Student: What is the most distinctive residue of this site?

Tutor: Arguably the methionine that ends the target's chain, at the tip of a strand that pairs with the binder. The target is a YokE-like PH domain-containing protein from Pseudomonadota. Every structure and outcome we discuss is computed rather than measured.

Student: The target sequence is MFDFKNASKEELEREYKRIAKECGDDTFFTKKELNHLPSALMEMEQVIAFSSGLMDNNTWLIVLTDRRILFLDKGMFFGLKQTAIPINKVNAVSGKTGMILGAIEISDGHATRKIKNVPKATVLHFVNKVQETIPPFHSEVQHLM

The starting design, a 68-residue minibinder, is SDISFERKDNILTITIDGIEKKVSDLDPKELAPDSVELHLFRFGDFLFNVVLTSKGKLSVRVRKLPPN

How do they meet?

Tutor: Binder strand 4 pairs with the target's strand around Val93 and Gly95, and binder strand 6 pairs with its tail, Val141 to Met145. Binder side chains also reach the target helix carrying Leu124, Val127 and Gln131. Each candidate makes one replacement in the incumbent, the best design so far.

Student: Does Lys64→Ser give the binder better affinity than the starting design has?

Tutor: No, predicted affinity is about equal. Lys64, on strand 6, makes a backbone hydrogen bond with the target's Phe137 and lies against Phe137 and His138. Serine only grazes that loop, so these contacts appear dispensable.

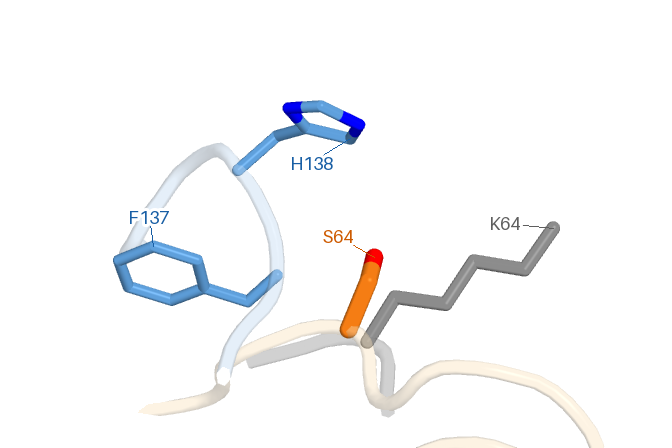
Lys64→Ser near Phe137 and His138, with the old side chain gray, the new one orange and target residues blue. The close-ups each come from a single predicted structure, whose polar contacts are dashed; the discussion ignores those that don't recur across predictions.

Student: Is Leu38→Tyr a gain-of-affinity replacement?

Tutor: No, it greatly reduces predicted affinity. Leu38, on strand 4, rests against the target's Gly95, Leu124 and Val127. Tyrosine keeps the backbone pairing with Gly95 but trades Val127 for Val123. Its ring is probably too bulky for the space between strand and helix.

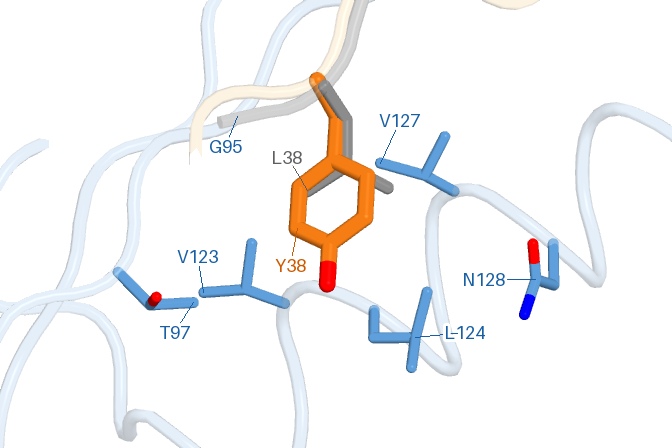
Leu38→Tyr with target residues Gly95, Val123, Leu124 and Val127.

Student: Does binding survive Leu40→Met intact?

Tutor: No, it is predicted to weaken. Leu40, further along strand 4, nestles among the target's Val93, Val127, Val130 and Gln131. Methionine leaves Val127 and reaches Ile134, while the binder's Arg63 and Lys64 lose hydrogen bonds to the target backbone. Branched leucine seems to fit this hydrophobic patch better than a long, flexible chain.

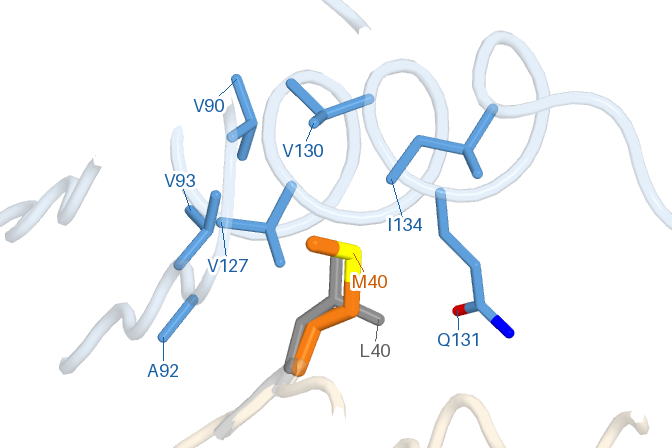
Leu40→Met with target residues Val93, Val127, Val130, Gln131 and Ile134.

Student: Does Arg61→Ile give better affinity than the incumbent has?

Tutor: No, modelled affinity is about equal. On strand 6, isoleucine touches the target's Glu140 and Gln142 just as arginine does, and its backbone adds a hydrogen bond to Gln131. The positive charge appears unnecessary, despite the nearby glutamate.

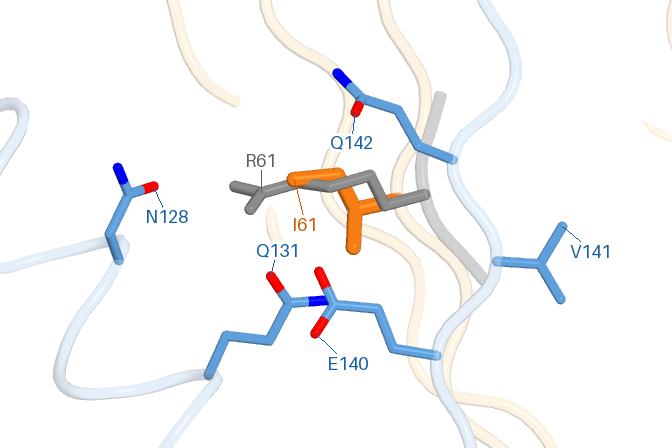
Arg61→Ile with target residues Gln131, Glu140 and Gln142.

Student: Does His39→Gln bring a gain of affinity?

Tutor: No, predicted affinity is essentially unchanged. Either polar side chain lies against the target's Ser94 from strand 4. Elsewhere, the binder's Phe5 and Arg7 lose contacts with the target's tail, apparently at little net cost.

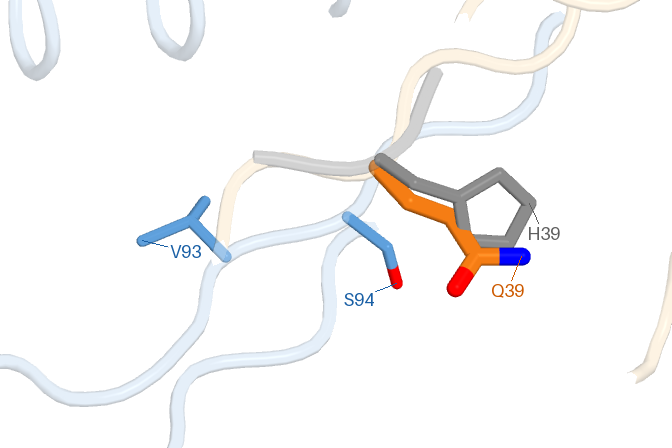
His39→Gln beside target residues Val93 and Ser94.

Student: Does binding come through Leu65→Asp intact?

Tutor: No, computed binding weakens. Leu65, in the loop after strand 6, merely brushes the target's Ile134 and Phe137. Aspartate contacts Pro136 and Phe137 and hydrogen-bonds to the Phe137 backbone, displacing the binder's Lys64 as its partner. A charge may be unwelcome in such nonpolar surroundings, even with closer contact.

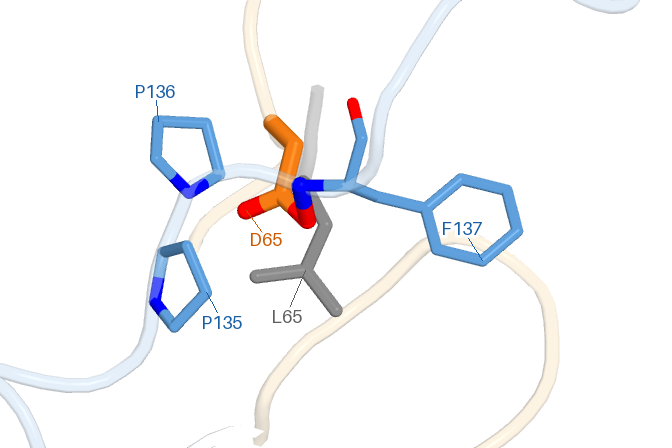
Leu65→Asp near target residues Pro135, Pro136 and Phe137, with the old binder laid onto the new pose.

Student: Does Phe41→Tyr improve on the incumbent's affinity?

Tutor: No, predicted affinity is far poorer. Both rings sit on the target's Ala92 from strand 4, and they differ only by a hydroxyl. The binder's Ser35 and Lys64 lose hydrogen bonds at distant points, hinting at a shifted pose, but the contacts leave so large a drop unexplained.

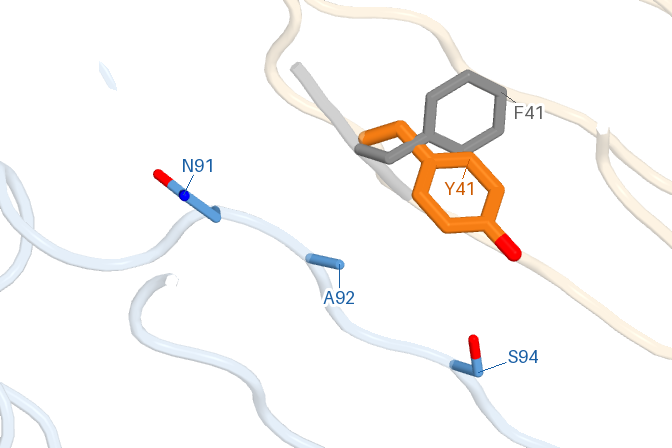
Phe41→Tyr with target residues Asn91, Ala92 and Ser94.

Student: Is Val62→Ile a gain-of-affinity replacement?

Tutor: No, modelled affinity stays about level. Position 62 pairs with the target's Val141 through its backbone, which either strand-favoring residue can do. The binder's Ser35 loses its hydrogen bond to Gly98 here too, so that loss alone is unlikely to explain the drops with tyrosine.

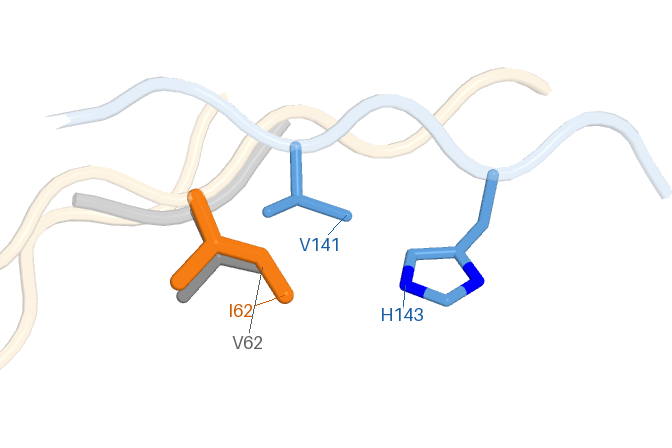
Val62→Ile beside target residues Val141 and His143.

Student: Does binding survive Arg61→Thr intact?

Tutor: Yes, and it is predicted to improve, so this candidate becomes the incumbent. Where arginine lies against the target's Glu140 and Gln142, threonine only skims Gln131, Glu140 and Val141. Elsewhere, the binder's Ser35 gains a hydrogen bond to Thr97. Its Pro33 also meets Met99 and Leu47 meets Gln131, but that happens with isoleucine too. Perhaps a small polar side chain suits these polar neighbors better than either larger residue.

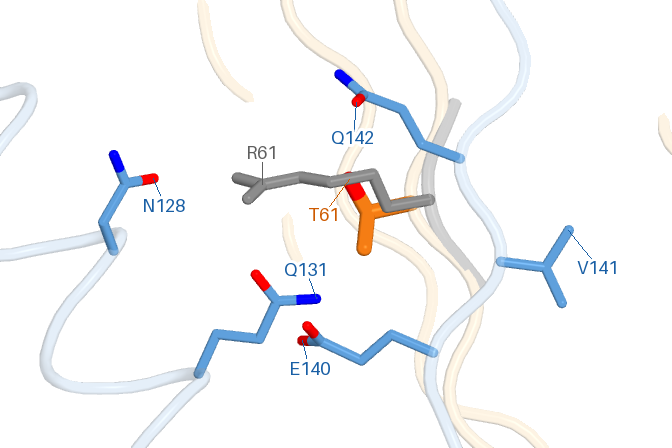
Arg61→Thr with target residues Gln131, Glu140, Val141 and Gln142.

Student: With Thr61 in place, does Leu38→Val give better affinity than the incumbent has?

Tutor: Yes, predicted affinity is better, and Val38 is carried forward alongside Thr61. Valine keeps leucine's contacts with the target's Gly95, Leu124 and Val127, while the binder's Val36 and Val51 now reach Leu124. A shorter side chain probably lets the sheet settle against the helix, which also fits the result with tyrosine.

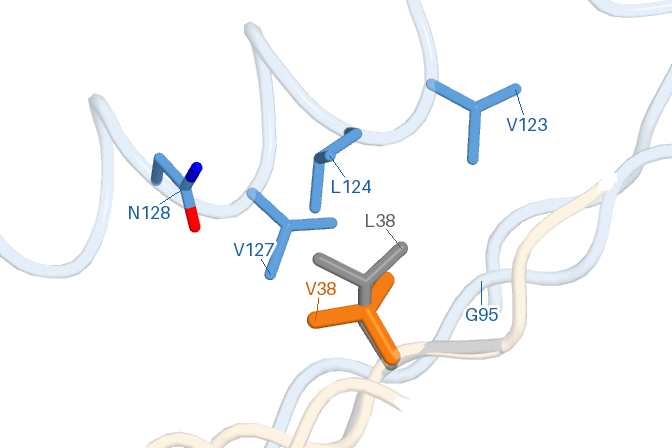
Leu38→Val with target residues Gly95, Leu124 and Val127.

Student: Does Pro66→Ser raise affinity?

Tutor: No, computed affinity hardly moves. In the incumbent, this loop proline only brushes the target's Pro135, Pro136 and Phe137, and serine does likewise. The ring's rigidity seems to matter little here.

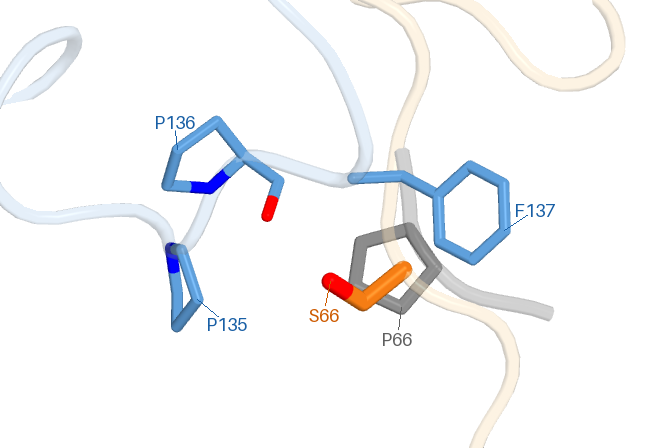
Pro66→Ser near target residues Pro135, Pro136 and Phe137.

Student: Does binding remain intact with Phe5→Pro?

Tutor: Yes, it is predicted to stay about the same. Phe5, on strand 1, covers the target's His143 and Met145, whereas proline touches Leu144 and Met145. The binder's Arg7 and Leu58 lose their hydrogen bonds to Met145, but Val60 gains backbone bonds with Leu144 and Met145. The tail seems able to pair in more than one way.

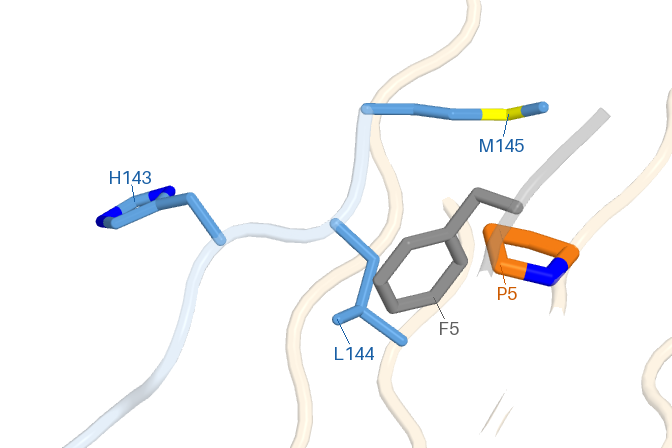
Phe5→Pro with target residues His143, Leu144 and Met145.

Student: Does Ser59→Leu offer better affinity than the incumbent?

Tutor: No, expected affinity is about equal. Both residues make only glancing contact from strand 6 with the target's Gln142, His143 and Leu144. The added hydrophobic surface apparently finds nowhere to bury itself.

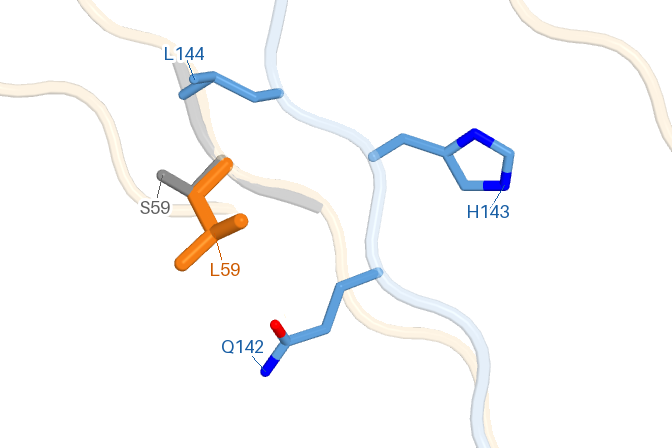
Ser59→Leu near target residues Gln142, His143 and Leu144.

Student: Is Lys57→Ala a gain-of-affinity replacement?

Tutor: No, predicted affinity is much the same. Lys57, early in strand 6, scarcely reaches the target's Leu144, and alanine makes no lasting contact, so there is probably little to lose.

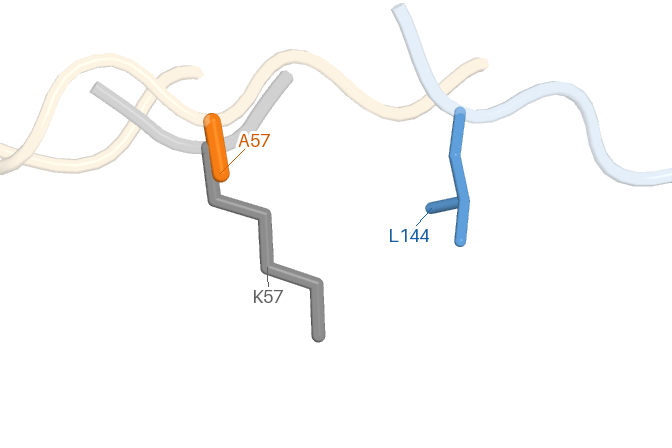
Lys57→Ala near target residue Leu144.

Student: Does binding survive Lys64→Leu intact?

Tutor: Yes, modelled binding holds about steady. Leucine keeps lysine's backbone bond to the target's Phe137 and its contacts with Phe137 and His138. Together with the serine result, this suggests that neither charge nor length matters much here.

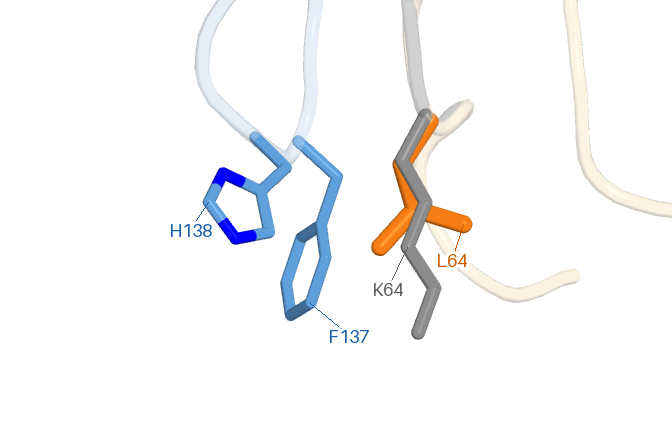
Lys64→Leu with target residues Phe137 and His138.

Student: Does Ser35→Ile give better affinity than the incumbent has?

Tutor: No, predicted affinity is far poorer. Ser35, in the loop before strand 4, hydrogen-bonds to the backbone of the target's Thr97 and Gly98. Isoleucine touches both but has no hydroxyl, and the bonds vanish, plausibly leaving polar backbone groups without a partner. The binder's Phe5 and Arg7 also lose tail contacts, though His39→Gln tolerates that.

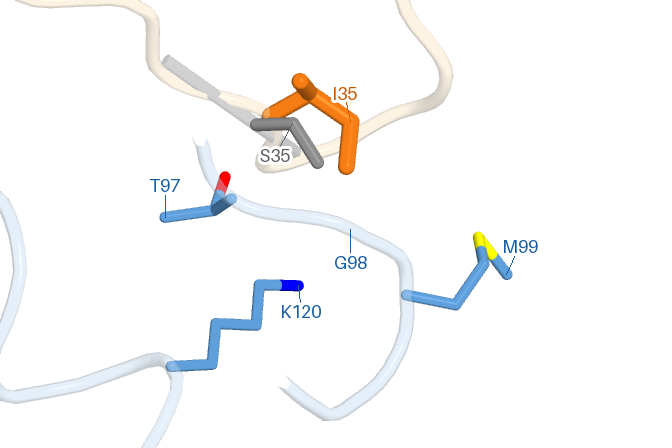
Ser35→Ile with target residues Thr97, Gly98 and Met99.

Student: Which design is best overall?

Tutor: The one carrying Leu38→Val/Arg61→Thr, predicted to bind far better than the start. In its confidently modelled interface, Thr61 hydrogen-bonds to the target's Gln131. Its sequence is SDISFERKDNILTITIDGIEKKVSDLDPKELAPDSVEVHLFRFGDFLFNVVLTSKGKLSVTVRKLPPN

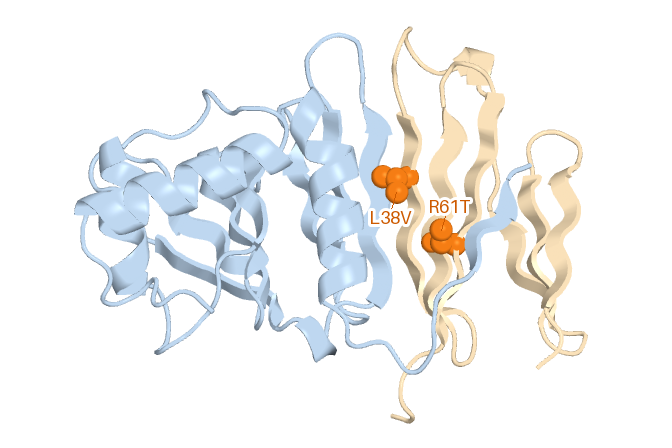
The whole final complex, with the target pale blue, the binder pale orange and the Leu38→Val/Arg61→Thr side chains as orange spheres.

Student: What does this target want from a binder?

Tutor: The predictions favor backbone pairing on both sides of the site: binder positions 36, 38 and 40 with the target's Thr97, Gly95 and Val93, and positions 58, 60 and 62 with Met145, His143 and Val141. Against the target's helix, they favor compact hydrophobic side chains, valine at binder position 38 and leucine at 40. They also favor small hydroxyl-bearing residues, serine at 35 beside the target's Thr97 and Gly98, and threonine at 61 near Gln131.

Binder positions 5, 39, 57, 59, 62, 64 and 66 tolerate the replacements tried, with no clear predicted gain. The ones to avoid are tyrosine at 38 or 41 and isoleucine at 35, followed by methionine at 40 and aspartate at 65.